# A minibinder against a Halorubellus DUF5791 protein

The target was a DUF5791 family protein from Halorubellus.

Target sequence: MFHDQRHDVDGLSVDDLRAEYAQDLAAVVESHGVDAVVDATGLDRDAVERLADADLPEGLSLADAAAVLSLKDGVADPDTVVEIACDHLLLGMTTGVMDVDAVESDLAIELDAKEVQQKIERRAPMSFDEYVHIQHVIASRQR

Starting binder: SEEEEEEESEEEEEERFRKRLRRQRKYIDRILSKFRNPEYRALFLKSIPPEYLEDLIELYAEIDPKIAEEIREMLEELKRRQQ

Computed backbone of the complex, before any changes:
């Protein structure tokens, strides 16, 4: 899902990657309509309207972003989408031969290695902005 | 001289590299433990780049041939699903 579409970040900043994900979410909202997305996800209407404009609400969780994106596929439970997104991060760390200390050292946001580990292993919630930063670090190490 | 320095640096890097791969085997084991669930397996394989699996097979071929073979089975299934 998220990971598959953005495993190659050559030439993309974190901000560029965030904008690409914001466009993906906006496309889902536009194709389904704000009312349908609110009904399906339970998100606040103002948040969904911002997503329609490709404007990510501050503090948007990975779980809420996954709930919106899952409407595009029509088959995936949002919790399963999050699980697969996090497991793809783990696989990318393995292929890039990275541990959580290596991820932390390259992150531009403030997360220590223990927090990174807990969030990727789904023992703590991950924000969408955290996901984008972590994915960008991991994908930048791929070649 | 310069070749000797490069060899020593490469040997130290390779040792750290192998140690890291051994420690990260647990992440592959975690994913494999979920593959008994057919829905998880299908969704995971639908969105993973085949290049990741090809790289993992090569990385683990010496370190843990059993895991490399399990990853090869994942790659074969991924290719069947894309047909």
């Amino acid at each position: 899902m998220f990971h598959d579409q953005r495993h190659d970040v050559d030439g993309l900043s974190v901000d560029d990657l965030r904008a690409e994900y914001a466009q993906d979410l906006a496309a889902v909202v536009e194709s389904h309509g704000v009312d349908a997305v609110v009904d399906a996800t339970g998100l606040d209407r103002d948040a969904v309207e911002r997503l329609a404009d490709a404007d990510l609400p501050e503090g948007l969780s990975l779980a809420d972003a996954a709930a919106v994106l899952s409407l595009k596929d029509g088959v995936a439970d949002p919790d399963t989408v999050v699980e697969i997104a996090c497991d793809h991060l783990l696989l990318g760390m393995t292929t890039g031969v990275m541990d959580v200390d290596a991820v932390e050292s390259d992150l531009a946001i403030e997360l220590d290695a223990k927090e990174v580990q807990q969030k990727i292993e789904r023992r703590a919630p991950m924000s969408f902005d955290e996901y984008v930063h972590i994915q960008h670090v991991i994908a930048s190490r791929q070649r | 001289s310069e070749e000797e320095e490069e060899e020593e640096s490469e040997e130290e890097e390779e040792e750290r590299f192998r140690k890291r791969l051994r420690r990260q085997r647990k992440y592959i084991d975690r994913i494999l433990s979920k593959f008994r669930n057919p829905e998880y397996r299908a969704l995971f394989l639908k969105s993973i780049p085949p290049e990741y699996l090809e790289d993992l097979i090569e990385l683990y071929a010496e370190i843990d041939p059993k895991i490399a073979e399990e990853i090869r089975e994942m790659l074969e299934e991924l290719k069947r699903r894309q047909q």

All structures and binding effects here were inferred by computation, not observed.

## The binder's helices and connecting loop

The first step changed the binder's glutamine 24 to phenylalanine and tyrosine 52 to asparagine, leaving predicted binding essentially unchanged. In helix 1, Phe24 traded a hydrogen bond to the backbone of target Met98 for wider packing, while in helix 3, Asn52 kept only target Thr95. The effects may have cancelled. The starting binder remained the template, the best design so far.

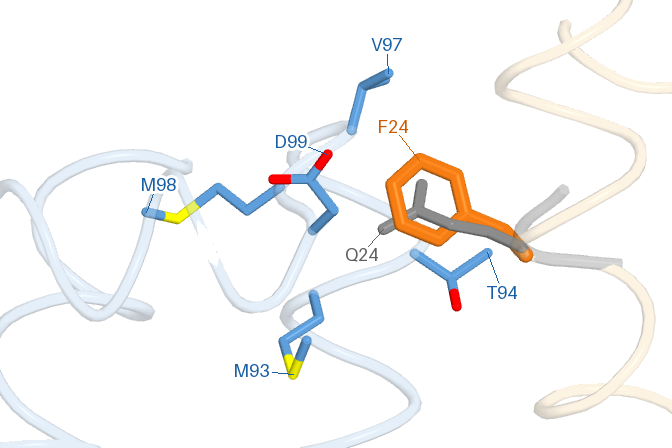
Glutamine 24 to phenylalanine near target Thr94, Val97 and Met98, with the old side chain gray, the new one orange and target residues blue. Dashes in these pictures mark polar contacts in a single prediction; only those that persist from model to model count as bonds in the text.

Changing leucine 59 and tyrosine 60 both to isoleucine was expected to hurt. Position 59 lost target Val97 and position 60 lost target Thr94, suggesting that the shorter, branched side chains reached less well from helix 3.

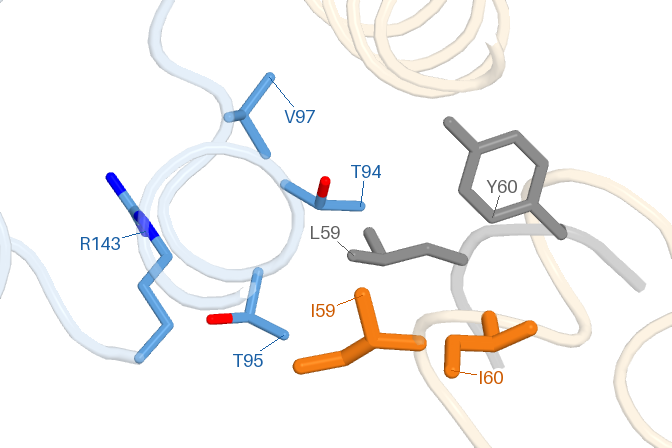
Leucine 59 and tyrosine 60 to isoleucine, with target Thr94, Thr95 and Val97.

Lysine 46 to glutamine, with serine 47 to threonine, brought a predicted gain. Gln46 only grazed target Gly74. In the loop, Thr47 kept serine's hydrogen bond to target His88 and added packing against target Asp4, plausibly through its extra methyl group. Neither change was tested alone, and both entered the template.

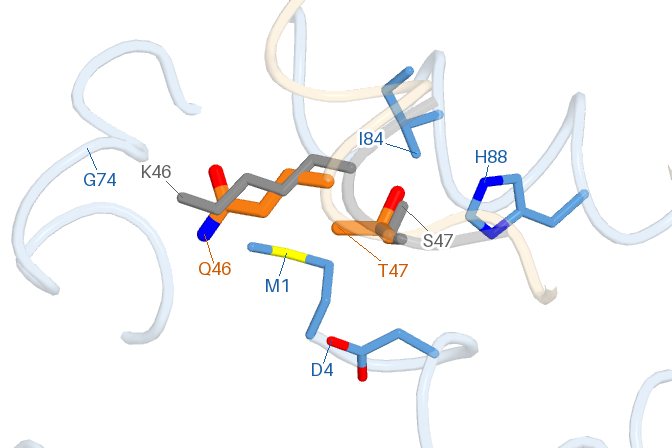
Serine 47 to threonine and lysine 46 to glutamine, with target Asp4, Gly74 and His88.

Computed binding went down with phenylalanine 17 to tryptophan and isoleucine 48 to asparagine. Trp17 still rested on target Val97, and Asn48 hydrogen-bonded to target His88 and touched Leu91. Removing water from an amide beside leucine may have cost more than the bond repaid.

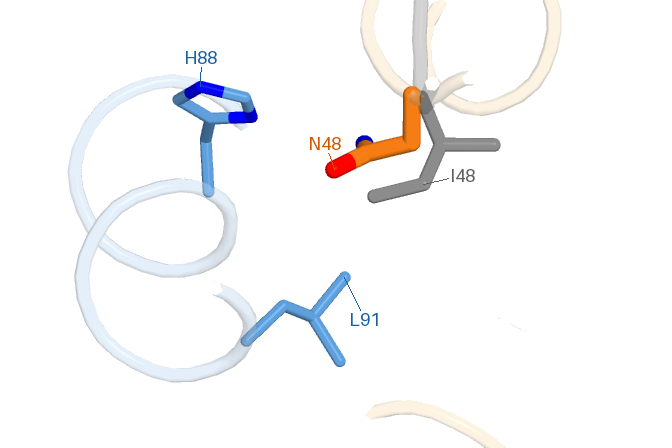
Isoleucine 48 to asparagine, with target His88 and Leu91.

## The faces of helices 1 and 3

Tyrosine 27 to leucine, paired with leucine 59 to isoleucine, produced a large predicted loss. Leu27 still packed on target Leu90, and position 59 remained marginal. However, binder Arg30 lost its hydrogen bond to the backbone of target Glu121, and binder Lys34 approached the like-charged target Arg122, which may have contributed.

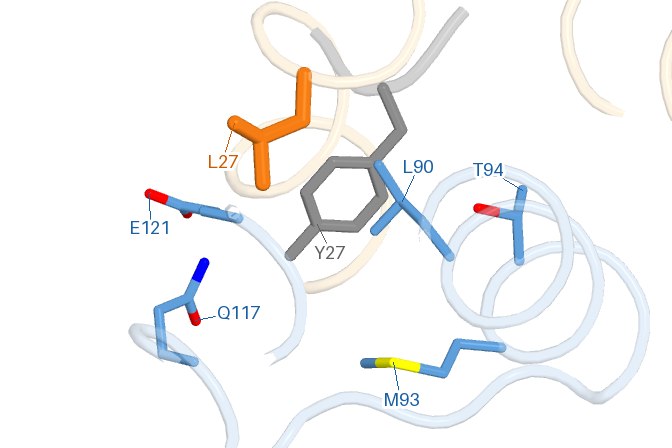
Tyrosine 27 to leucine, with target Leu90, Met93 and Glu121.

When tyrosine 27 to leucine came with isoleucine 28 to leucine, predicted binding was reduced. Both leucines reached target Thr94, Leu28 only lightly, but binder Arg30 again lost its backbone bond, forming a salt bridge with target Glu121 instead. The tyrosine ring perhaps helped position this stretch of helix 1.

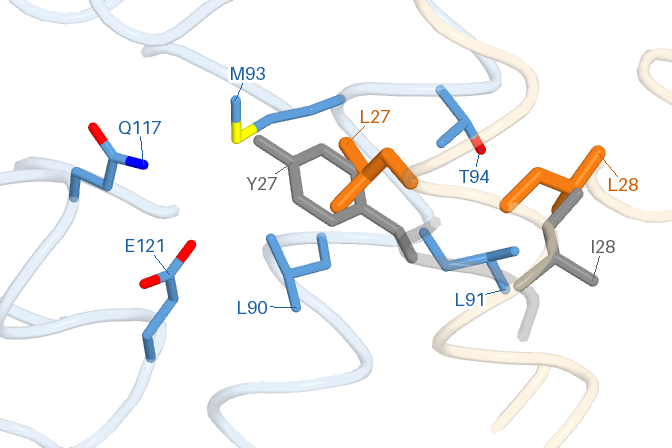
Tyrosine 27 and isoleucine 28 to leucine, with target Leu90, Leu91 and Thr94.

The next step, arginine 30 to leucine and leucine 59 to tyrosine, was expected to hurt. Arginine had formed a salt bridge with target Asp87 and bonded to the Glu121 backbone; leucine could do neither and merely brushed target Leu90. Tyr59's added packing on target Thr95 and Val97 apparently did not compensate.

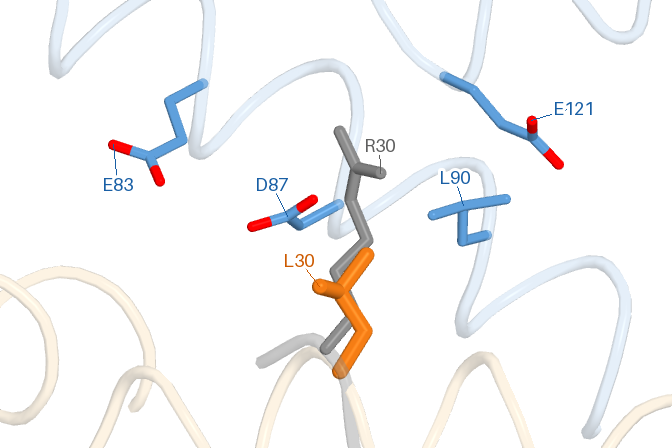
Arginine 30 to leucine, with target Asp87, Leu90 and Glu121.

Predicted binding held about level with phenylalanine 17 to methionine and leucine 56 to alanine. Met17 left target Val97, and Ala56 kept target Thr95 but lost Thr94. Binder Ile28 picked up that threonine, possibly offsetting the loss. The template stayed as it was.

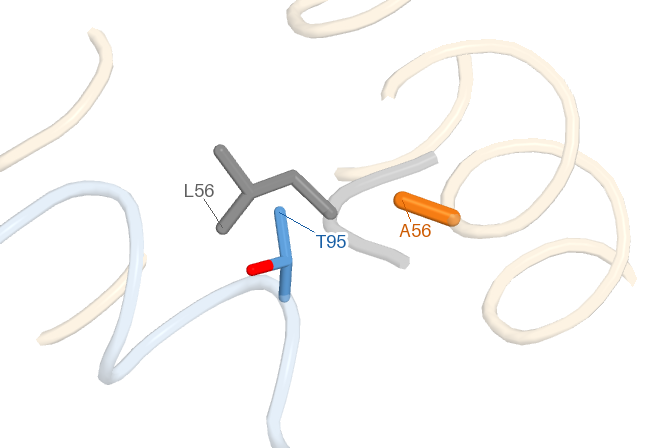
Leucine 56 to alanine beside target Thr95, with the old binder laid onto the new pose.

Arginine 20 to isoleucine and glutamine 24 to leucine gave no clear predicted gain or loss, and were not kept. Hydrogen bonds to the backbone of target Val97 and Met98 gave way to packing, Ile20 on those residues and Leu24 on target Met93 and Thr94. Nonpolar contact seemed a fair exchange here.

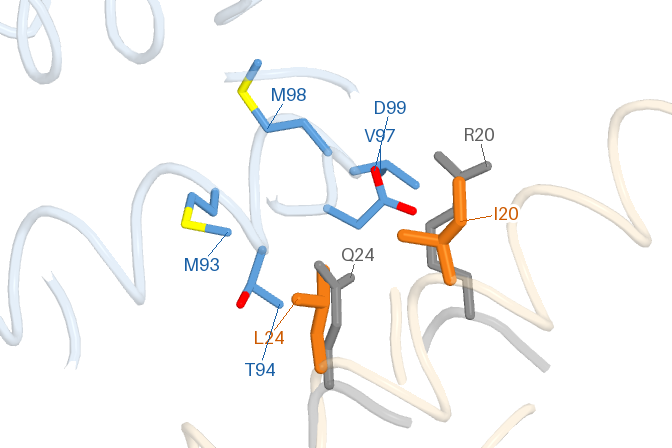
Glutamine 24 to leucine and arginine 20 to isoleucine, with target Met93, Thr94, Val97 and Met98.

## Along the target's central helix

Computed binding went down sharply with phenylalanine 44 to arginine and leucine 56 to tyrosine. Phe44, in helix 2, had covered target Ile84, His88 and Leu91, and Leu56 had met target Thr94 and Thr95. The variant could not be placed reliably on the target, so a buried charge or excess bulk remained only possible causes.

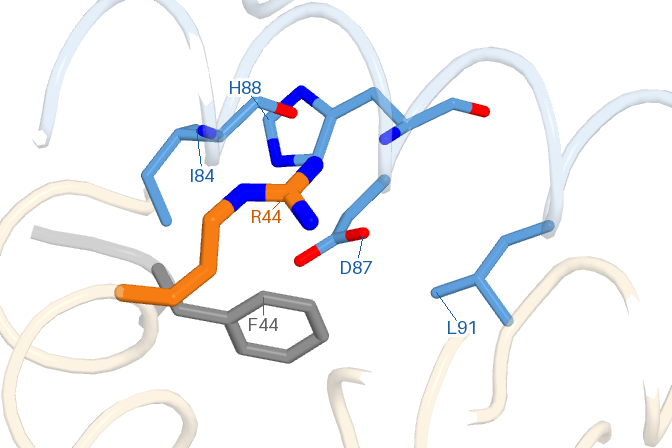
Phenylalanine 44 to arginine, laid onto the earlier design's pose, with target Ile84, His88 and Leu91.

A large predicted loss followed glutamine 24 to tryptophan and isoleucine 48 to leucine. Trp24 kept the backbone bond to target Met98 and spread across Leu90, Met93 and Asp99, while Leu48 added target Leu91. Yet binder Arg30 and Thr47 lost their hydrogen bonds, so the new packing may have disturbed the fit elsewhere.

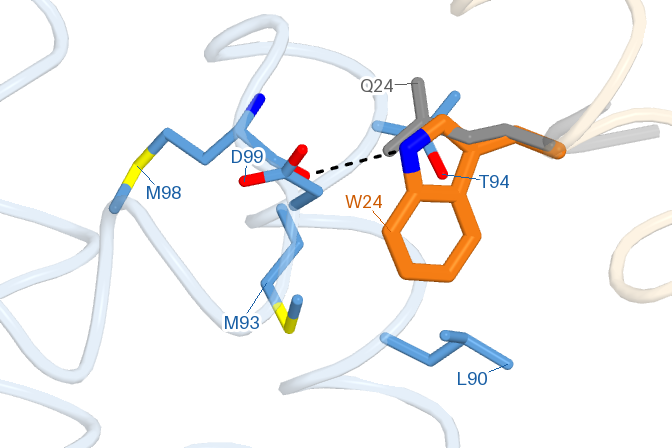
Glutamine 24 to tryptophan, with target Leu90, Met93, Thr94, Met98 and Asp99.

Leucine 43 to serine and phenylalanine 44 to lysine were expected to hurt badly. Ser43 lost leucine's hold on target Val81 and Ile84, and Lys44 abandoned target His88 and Leu91 for Thr80, keeping Ile84. Polar side chains probably suited this largely nonpolar patch poorly.

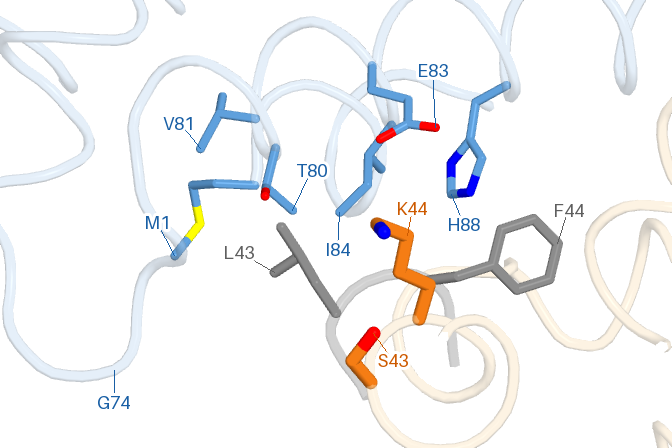
Phenylalanine 44 to lysine and leucine 43 to serine, with target Thr80, Val81, Ile84 and His88.

With lysine 34 to tyrosine and threonine 47 to glutamate, predicted binding was greatly reduced. Tyr34 replaced salt bridges to target Glu83 and Asp87 with neutral hydrogen bonds. Glu47 lost target Asp4 and His88, touching His3 instead. Both changes made the binder more negative, a likely disadvantage against an acidic surface.

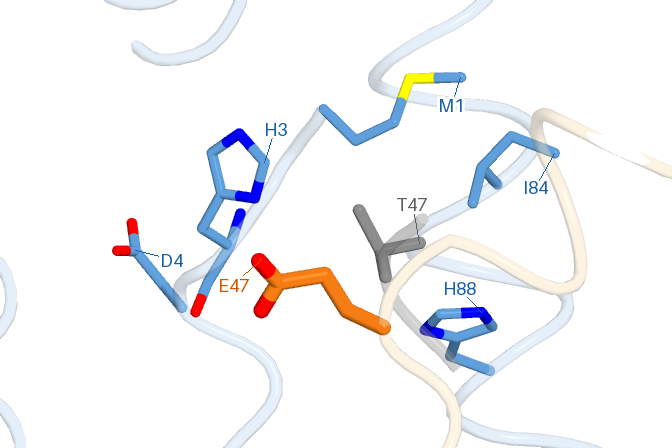
Threonine 47 to glutamate, with target His3, Asp4 and His88.

Leucine 21 to methionine, alongside tyrosine 60 to histidine, sent computed binding far down. Both original residues had only skimmed target Thr94, and neither replacement made lasting contact. Binder Phe17 lost target Val97 and binder Arg30 its backbone bond, but the contacts did not readily explain so large a drop.

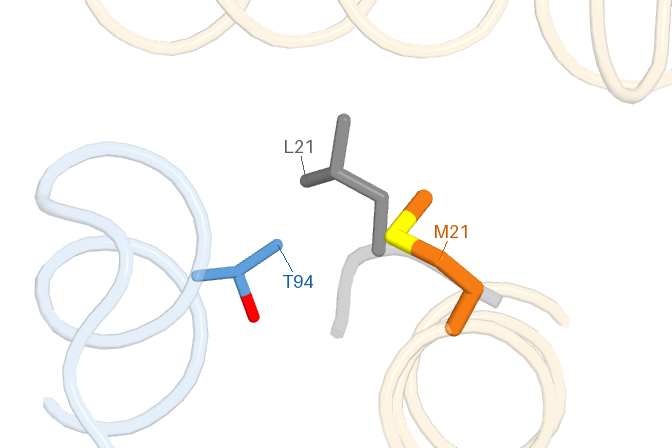
Leucine 21 to methionine, with target Thr94.

Glutamine 24 to glycine and phenylalanine 44 to leucine left predicted binding roughly unchanged, and the template stood. Gly24 had no side chain to bond with target Met98, and Leu44 retained only target Ile84. A new salt bridge from binder Arg20 to target Asp99 may have compensated, and leucine at least kept position 44 nonpolar.

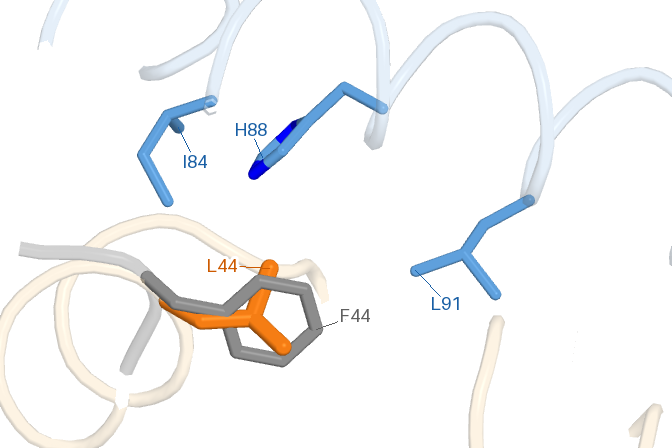
Phenylalanine 44 to leucine, with target Ile84, His88 and Leu91.

## Around the loop and its flanking helices

Isoleucine 31 to lysine, with threonine 47 to serine, carried a heavy predicted loss. Lys31 left target Asp87 and Leu91 for a salt bridge with Glu121, close to the positive target Arg123, and the binder shifted. Ser47 lost the bond to target His88. Since serine had made that bond in the starting binder, lysine was the likelier cause.

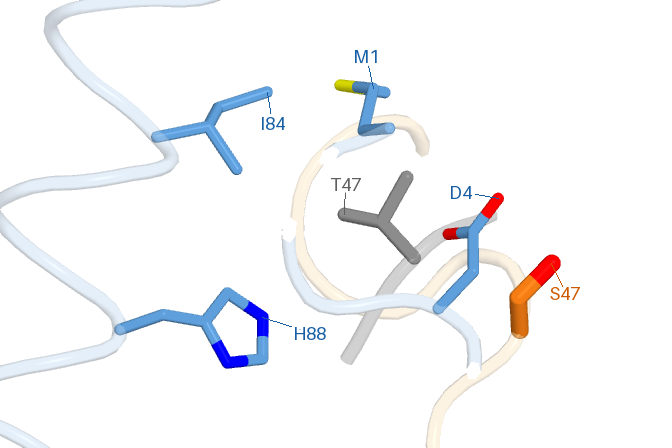
Threonine 47 to serine, with target Asp4 and His88.

Computed binding hardly moved with proline 49 to threonine and tyrosine 52 to glutamate, which were not retained. Thr49 kept proline's contact with target His7. Tyrosine had packed on target His7, Leu91, Gly92, Thr95 and Gln142, whereas Glu52 made only glancing contacts, suggesting that the ring was dispensable.

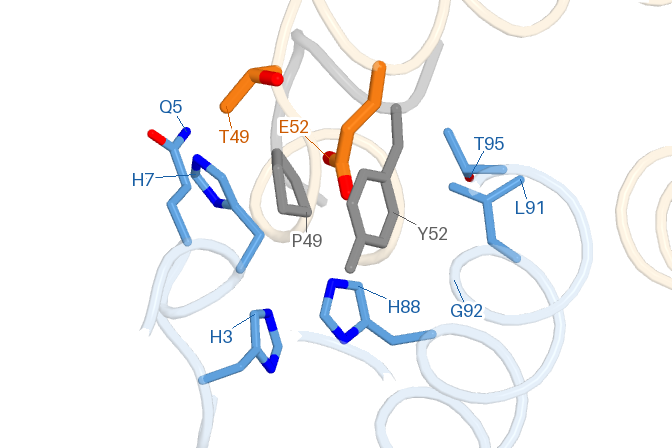
Tyrosine 52 to glutamate and proline 49 to threonine, with target His7, His88 and Thr95.

Predicted binding was improved by glutamine 24 to leucine together with tyrosine 52 to histidine, and both were carried forward. Leu24 gave up the backbone bond but packed on target Met93, Thr94, Val97 and Met98, while His52 kept only target Gln142. Binder Arg23 gained a salt bridge with target Asp99. Leucine plausibly suited this nonpolar patch, but its earlier pairing had been neutral, so neither change earned sole credit.

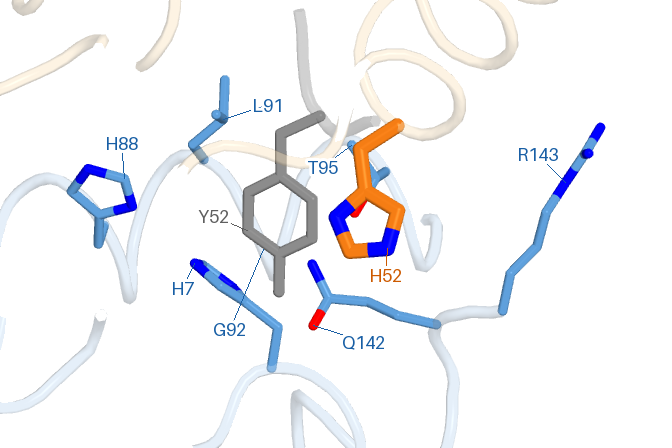
Tyrosine 52 to histidine, with target His7, Leu91, Thr95 and Gln142.

## The interface as a whole

The best design carried Leu24, Gln46, Thr47 and His52, with a confidently modelled interface and better predicted binding than the start.

Final binder: SEEEEEEESEEEEEERFRKRLRRLRKYIDRILSKFRNPEYRALFLQTIPPEHLEDLIELYAEIDPKIAEEIREMLEELKRRQQ

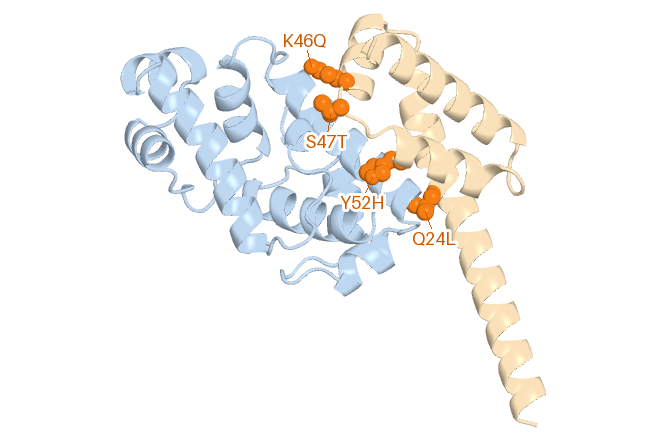
The final complex, with the target pale blue, the binder pale orange and side chains differing from the start as orange spheres.

Because changes came in pairs, the preferences at single positions were inferences. The predictions favored nonpolar binder residues at 31, 43, 44 and 48, covering target Ile84, His88 and Leu91, and Tyr27 against target Leu90. They also favored positive side chains at the acidic sites: binder Lys34 for target Glu83 and Asp87, Arg30 for Glu121, and Arg20 and Arg23 for Asp99. The best combination placed leucine at 24, against target Met93 and Val97, and a small hydroxyl-bearing threonine at 47, beside target Asp4. Position 52 tolerated varied side chains.

The predictions argued against designs with positive charge at binder positions 31 or 44, glutamate at 47, tryptophan at 24, or replacements for Tyr27, Ile48, Leu59 and Tyr60. Extra local contact was not favored when the anchoring hydrogen bonds and salt bridges were lost with it.